An exposed strand edge beside a patch of greasy side chains poses a double problem: a binder must satisfy backbone hydrogen bonds, which demand precise geometry, while covering nonpolar surface without burying a charge. This site on an EthD family reductase from Shimazuella has both features, with helices flanking the strand. The structures and binding effects described here are model predictions, and experiments might show otherwise.

Target sequence: MYKLLILFKKPENEEEFEHFYYEEFIPLAVNIDGLERMELTKIKPPFGIARDIPSPFDLQIEFYFQTKQTFQFFINESELGQEFQEKLSSYTAPIYTLAWGQTEVISKSEIVARYNEHLIRSSSQ

Starting binder, an 89-residue minibinder: MPRALSRRVQRLMFQFLWNLLRLSVKFADDDDEDDDDADDAYHHLYFFELYYEDGKWRPRALGPDVSDEEFRRLFQEESDRVLAFINSQ

Predicted structure:
């Protein structure tokens, strides 16, 4: 599975961001071929005395694509990917970080299994 | 601390990051030799950011192919106009 990660800074106008999100961003996302899911994380300041320190980030959005081919097509070939880039570039909240890569979901039982396999390999010196 | 950024500057910053992302996706596609080792310790992770340091916006690009000479040349071409303008504001 492949992931696109977008980090937004805190918007100056939260109502303008919400309008962009529901009227521009989500309608594009609905039509992305090969999109498995979207994850949205609202980044909160730490509890306690750090609350007044500006967070470098406010919102994290992650797009999960089923295959490398659907991801590559969206980024480089699709008209929808081009429209997505244009919509985000015209929006006023700053975006300072983009990332992408191959990702996998690992269950706890799978973590345990992989760790036990590693221990067996390491002990066979 | 950086000053508030104009909408034009914010647009150019995003376009720069998106162009790096497009470039890196093309490099990953060209280097994809049907690697069946999905269990390898390294995932292909690319990370692009703009950060503020010493009164200037600076780029950072991390990933498997970021040291490749052709990638560095194309990265430098994208940087020269966009960041020079951003930092002149």
């Amino acid at each position: 599975m492949y992931k696109l990660l977008i980090l937004f800074k805190k918007p100056e106008n939260e109502e303008e961001f919400e309008h962009f999100y529901y009227e521009e961003f989500i309608p594009l996302a609905v039509n992305i071929d090969g999109l498995e899911r979207m994850e949205l994380t609202k980044i909160k300041p730490p509890f306690g005395i750090a609350r007044d320190i500006p967070s470098p980030f406010d919102l994290q959005i992650e797009f999960y694509f089923q295959t490398k081919q659907t991801f590559q097509f969206f980024i480089n070939e699709s008209e929808l990917g081009q429209e997505f880039q244009e919509k985000l570039s015209s929006y006023t909240a700053p975006i300072y970080t983009l990332a992408w890569g191959q990702t996998e979901v690992i269950s706890k039982s799978e973590i345990v299994a992989r760790y036990n396999e590693h221990l067996i390999r390491s002990s066979s010196q | 601390m950086p000053r508030a950024l104009s909408r034009r500057v914010q647009r150019l910053m995003f376009q720069f990051l998106w162009n790096l992302l497009r470039l890196s996706v093309k490099f990953a596609d060209d280097d994809d030799e049907d690697d069946d080792d999905a269990d390898d310790a390294y995932h292909h992770l690319y990370f692009f950011e703009l950060y503020y340091e010493d009164g200037k916006w600076r780029p950072r690009a991390l990933g498997p192919d970021v040291s490749d000479e052709e990638f560095r040349r194309l990265f430098q071409e994208e940087s020269d106009r966009v960041l020079a303008f951003i930092n002149s504001q």

The binder's first strand pairs with the target's Y96 to W100, while its first helix lies across target I75, L88, L98 and W100. Each step edits the working design, the best binder so far, and is judged against it.

## Step 1: L21I and L74R

Binder L21, in the first helix, rests against target I75, L98 and W100; L74, in the second, makes no lasting target contact. The predicted interaction suffers badly with this pair of edits. The variant cannot be placed reliably, so neither edit can be singled out.

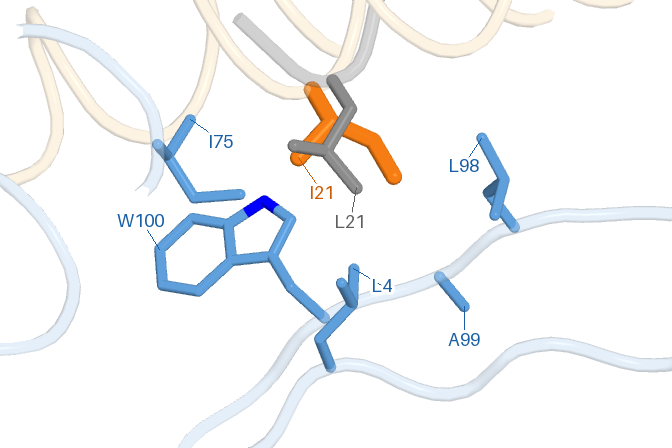
L21I near target I75, L98 and W100, with the old side chain gray, the new one orange and target residues blue. Here and below, any dashes link polar atoms that lie close in one sampled model; a bond that most other predictions lack is treated as absent in the text.

## Step 2: L50V and A61I

Binder L50 forms a backbone hydrogen bond with target Y96, while A61, in the second strand, lies outside the interface. The short version: worse predicted binding. Neither new residue holds a target contact, and binder L5 and M13 also leave Y96. This end of the interface may have loosened, though either edit could be responsible.

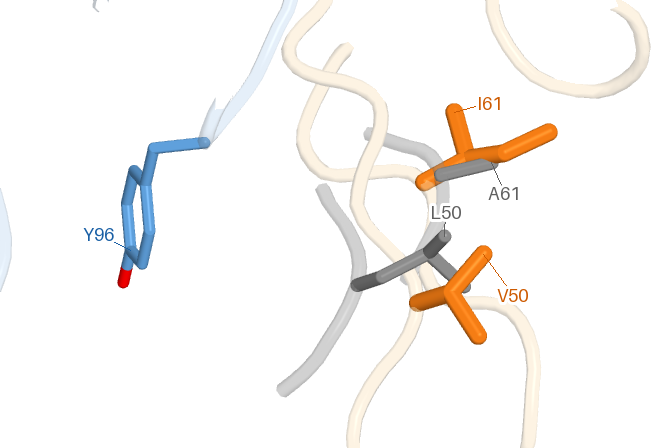
L50V and A61I, shown with target Y96.

## Step 3: D32F and E49T

Binder D32 forms a salt bridge with target K68, and E49 lies against target T97. The variant's predicted hold on the target is far looser than the working design's. No dependable complex emerges. Both edits remove a negative charge, but their effects cannot be separated.

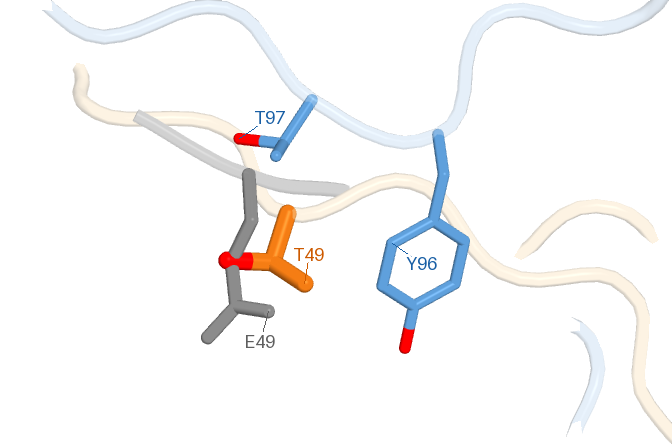
E49T beside target Y96 and T97.

## Step 4: Y46R

Binder Y46 pairs its backbone with target W100 and also leans on that residue. The expected effect on binding is a large reduction. The variant has no trustworthy placement. Arginine could make the same backbone bond, so the likelier cause is trading an aromatic ring for a flexible, charged chain.

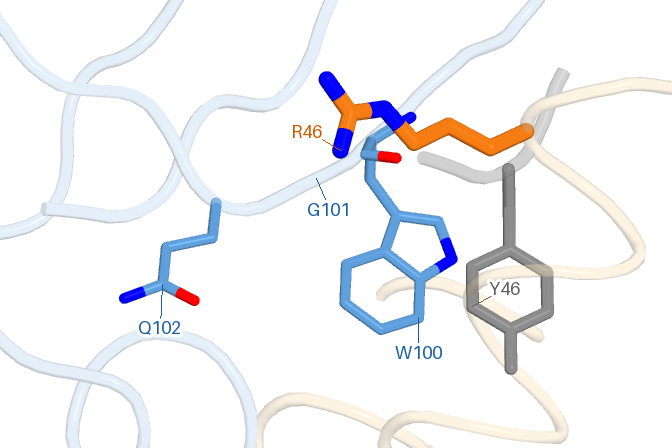
Y46R laid onto the earlier design's pose, near target W100, G101 and Q102.

## Step 5: F14V

Binder F14 reaches from the first helix to target Q85, L88, S89, I95 and L98. The modelled interaction is essentially unaffected. Valine keeps L88, S89 and I95, while binder W18 gains target L88 and binder L21 gains L4 and A99. Neighbors may be compensating for the smaller side chain. F14 stays.

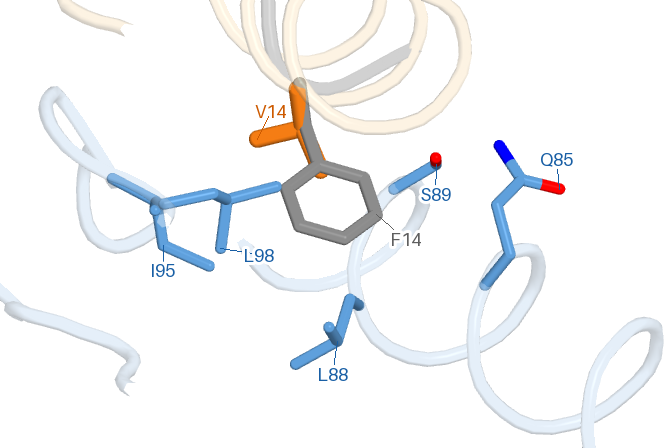
F14V among target Q85, L88, S89, I95 and L98.

## Step 6: L21M

Binder L21 sits among target I75, L98 and W100. In short, predicted binding is about the same. Methionine keeps I75 and W100 and exchanges L98 for L4, suggesting that the patch accepts more than one nonpolar shape. The edit is not kept.

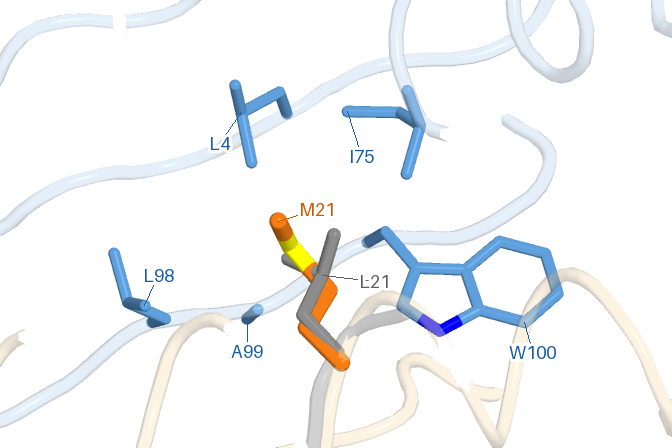
L21M with target L4, I75, L98, A99 and W100.

## Step 7: Q10R

Binder Q10, early in the first helix, only grazes target T92, A93 and P94. Against the working design, the variant's computed hold is firmer. Arginine settles against P94, its longer chain probably reaching this loop more easily. The salt bridge from binder D32 to target K68 disappears, so it seems dispensable. Q10R joins the working design.

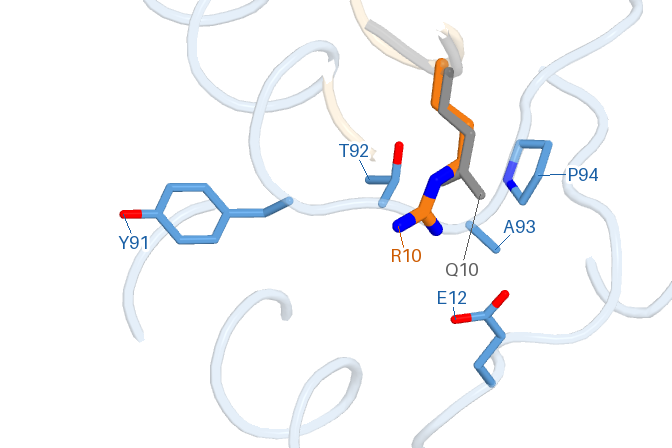
Q10R beside target T92, A93 and P94.

## Step 8: Q15N

Binder Q15 brushes target Q85 and S89. The predicted effect on binding is neutral. Asparagine hydrogen-bonds to Q85, as do binder W18 and N19, while binder S24 fits less closely against target W100. New hydrogen bonds may gain little when they replace bonds to water. Q15 stays.

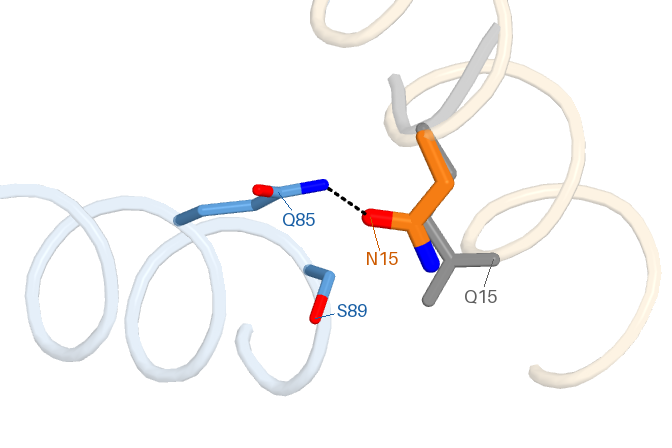
Q15N with target Q85 and S89.

## Step 9: S24L and F48K

Binder S24 nestles against target W100 and hydrogen-bonds to it; F48 pairs its backbone with target L98. The computed interaction suffers severely. No reliable binding arrangement remains. Leucine gives up the hydroxyl and adds bulk, while lysine puts charge into the pairing strand; either could be costly.

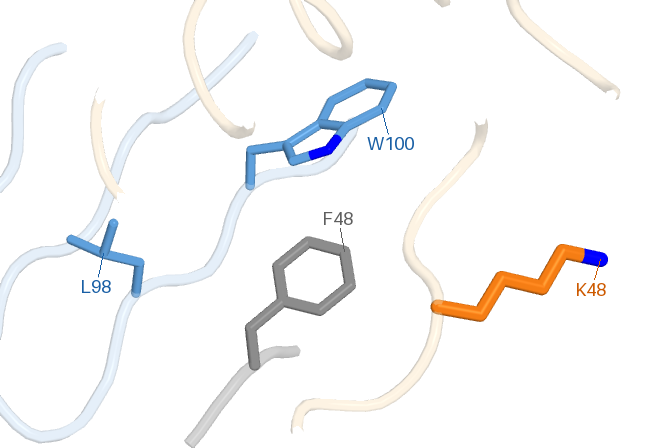
F48K laid onto the earlier design's pose, near target L98 and W100.

## Step 10: H44F

Binder H44, in the loop before the first strand, makes a backbone hydrogen bond with target Q102. The short version: binding is expected to be much worse. The variant's position becomes uncertain. Phenylalanine has the same backbone groups, so the contacts alone do not explain the loss.

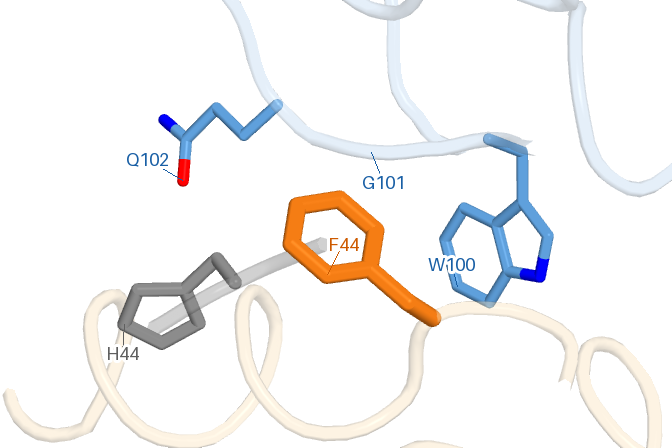
H44F laid onto the earlier design's pose, near target W100, G101 and Q102.

## Step 11: A4L and M13E

Binder A4, in the opening loop, has no persistent target contact, while M13 lies against target Y96. The variant's modelled hold is much looser than the working design's, with no credible complex. A carboxylate is a poor substitute for methionine against an aromatic ring, though A4L may contribute.

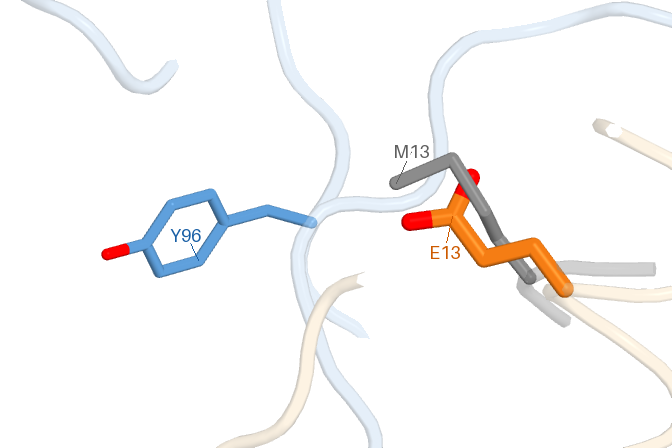
M13E beside target Y96.

## Step 12: F14M and L21Q

Binder F14 covers the target around L88 and I95, and L21 covers I75, L98 and W100. The predicted effect is a steep reduction in binding, leaving no dependable placement. Both positions have tolerated other nonpolar residues, which makes the polar glutamine the stronger suspect, without proving it.

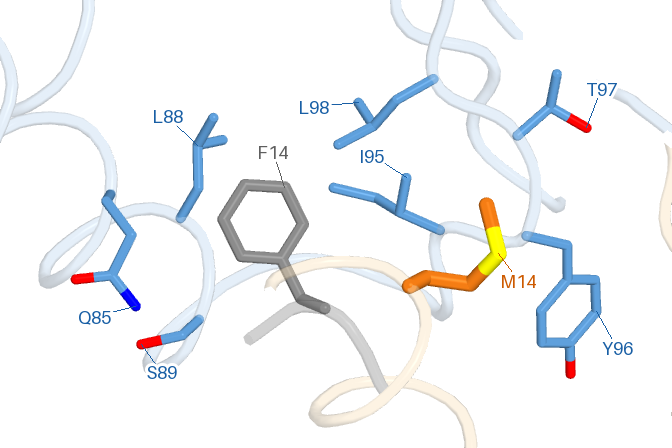
F14M laid onto the earlier design's pose, near target L88, S89, I95 and L98.

## Step 13: M13D

This edit alone replaces the binder methionine that touches target Y96. The interaction is predicted to suffer greatly, and the variant cannot be positioned with confidence. Together with step 11, this suggests that an acidic side chain is unwelcome beside Y96, probably because it sheds water without finding a charged partner.

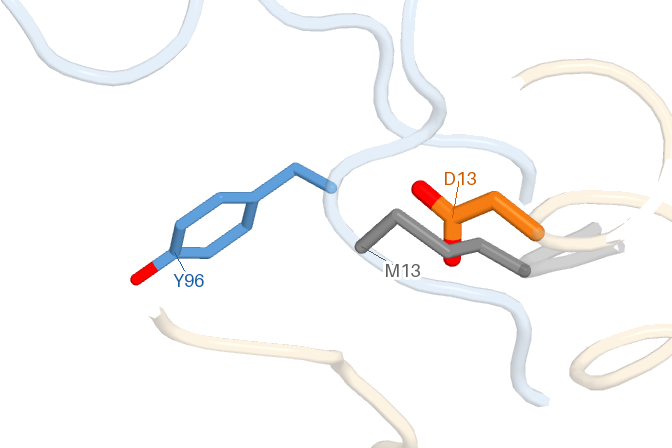
M13D beside target Y96.

## Step 14: K26H and F47N

Binder K26 skims target N76, and F47 rests on target T97. In brief, computed binding is far worse. No reliable complex forms in the prediction. Asparagine removes nonpolar cover and tends to suit strands poorly, but K26H could share the blame.

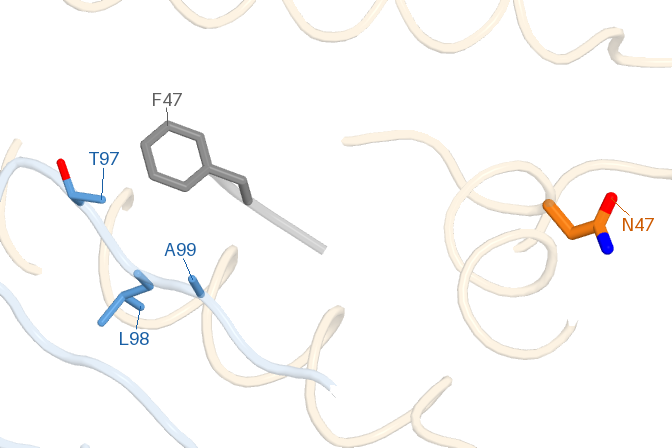
F47N laid onto the earlier design's pose, near target T97, L98 and A99.

## Step 15: R22K and L50V

Binder R22 lies against target I75, and L50 pairs with the backbone of target Y96. The variant's expected hold is far looser than the working design's. Lysine contacts and hydrogen-bonds to target N76, but V50 loses the pairing, binder M13 leaves Y96, and binder H44 loses its bond to target Q102. The losses at Y96 echo step 2, pointing toward L50V, although it is never tested alone.

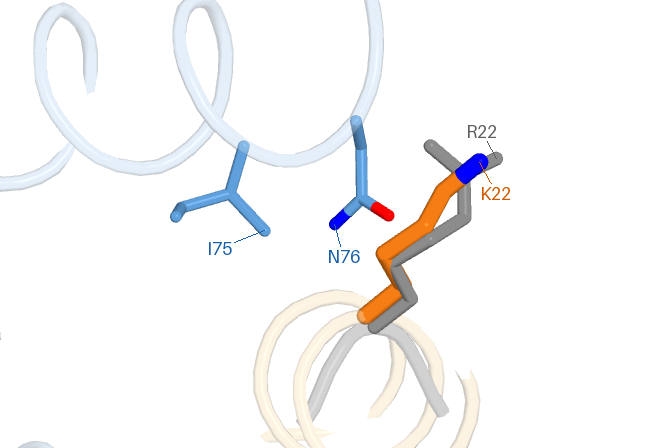
R22K with target I75 and N76.

## Step 16: L21I and F47I

Binder L21 touches target I75, L98 and W100, while F47 touches target T97. The computed effect on binding is an improvement. I21 keeps those partners and adds A99, I47 shifts to A99, and binder E49 gains a hydrogen bond to T97. Isoleucine suits strands and may let the surfaces fit more closely, but the credit belongs to the pair, and both edits are kept. Since L21I also appears in step 1, that loss probably reflects L74R or the combination.

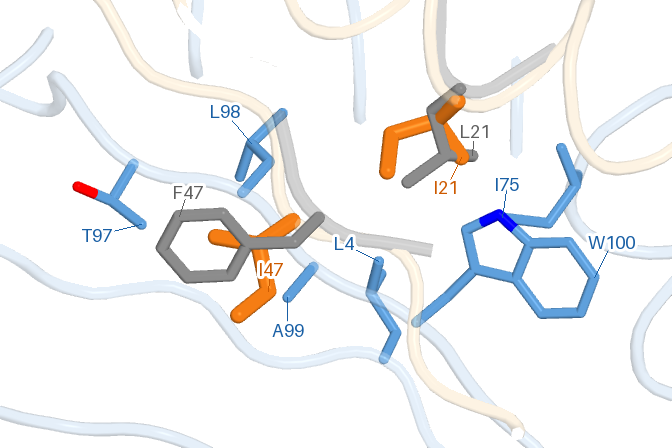
L21I and F47I with target I75, T97, L98, A99 and W100.

## Step 17: S24Q

Binder S24 both touches and hydrogen-bonds to target W100. The modelled interaction suffers heavily. Glutamine retains both kinds of contact, so the contacts do not explain the drop. With the leucine variant of step 9 also faring poorly, space here may be tight.

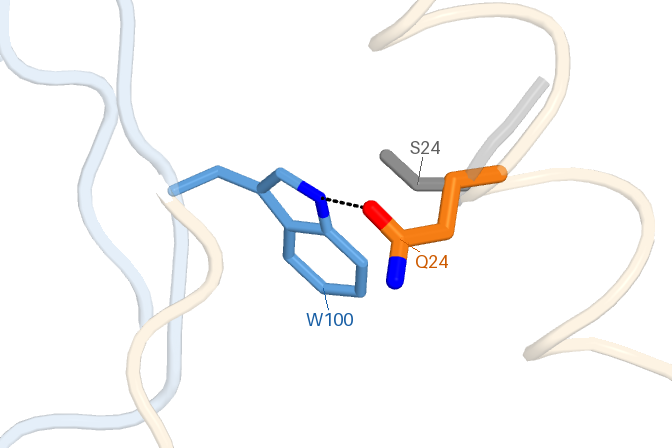
S24Q beside target W100.

## Step 18: R7D and Y46N

Binder R7 forms a salt bridge with target E16 and a hydrogen bond to the backbone of S90; Y46 pairs with and leans on target W100. The short version: binding is predicted to be much weaker, with no trustworthy placement. Aspartate could repel E16, and asparagine removes the ring whose loss appears costly in step 4. Either might suffice.

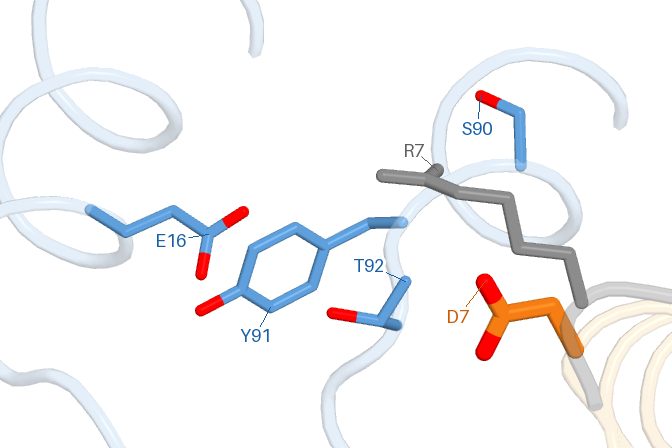
R7D near target E16, S90, Y91 and T92.

## Step 19: V25I and H43P

Binder V25 contacts target F71, Q72 and W100, while the loop residue H43 has no stable target partner. The variant's predicted hold is firmer than the working design's. I25 also reaches I75, P43 lightly brushes target Q102 and T103, and binder R22 trades its N76 contacts for a hydrogen bond to the I75 backbone. The extra carbon may fill a gap, and proline may stiffen the loop. Their shares are unknown, and both are kept.

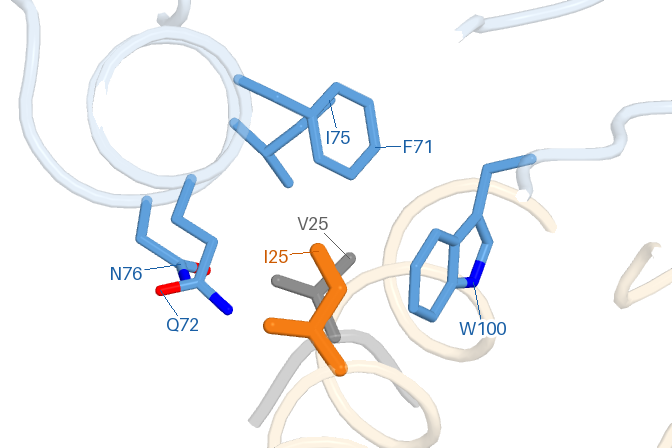
V25I among target F71, Q72, I75 and W100.

## What this target wants

The best design carries Q10R, L21I, V25I, H43P and F47I. It is predicted to bind far better than the start, with a confidently modelled interface.

Final sequence: MPRALSRRVRRLMFQFLWNLIRLSIKFADDDDEDDDDADDAYPHLYIFELYYEDGKWRPRALGPDVSDEEFRRLFQEESDRVLAFINSQ

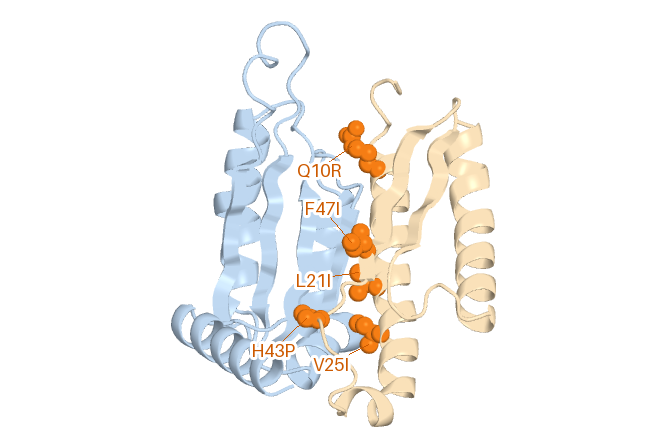
The final complex, with the target pale blue, the binder pale orange and side chains that differ from the start as orange spheres.

The predictions favor intact backbone pairing of binder Y46, F48 and L50 with target W100, L98 and Y96, keeping an aromatic ring at 46, leucine at 50 and nonpolar residues at 47 and 48. Along the helix, they favor nonpolar cover: binder M13 and L17 on target Y96, F14 or valine near L88, W18 against L4, I75 and F84, and isoleucines at 21 and 25 between I75 and W100. Binder position 24 appears to need a small residue such as serine, and arginine at 10 suits the target's T92 to P94 loop.

The predictions disfavor acids at binder position 13, glutamine at 24, phenylalanine at 44 and arginine at 46. With less certainty, because the evidence comes from paired edits, they also argue against valine at 50, aspartate at 7, and polar or charged residues at 21, 47 and 48.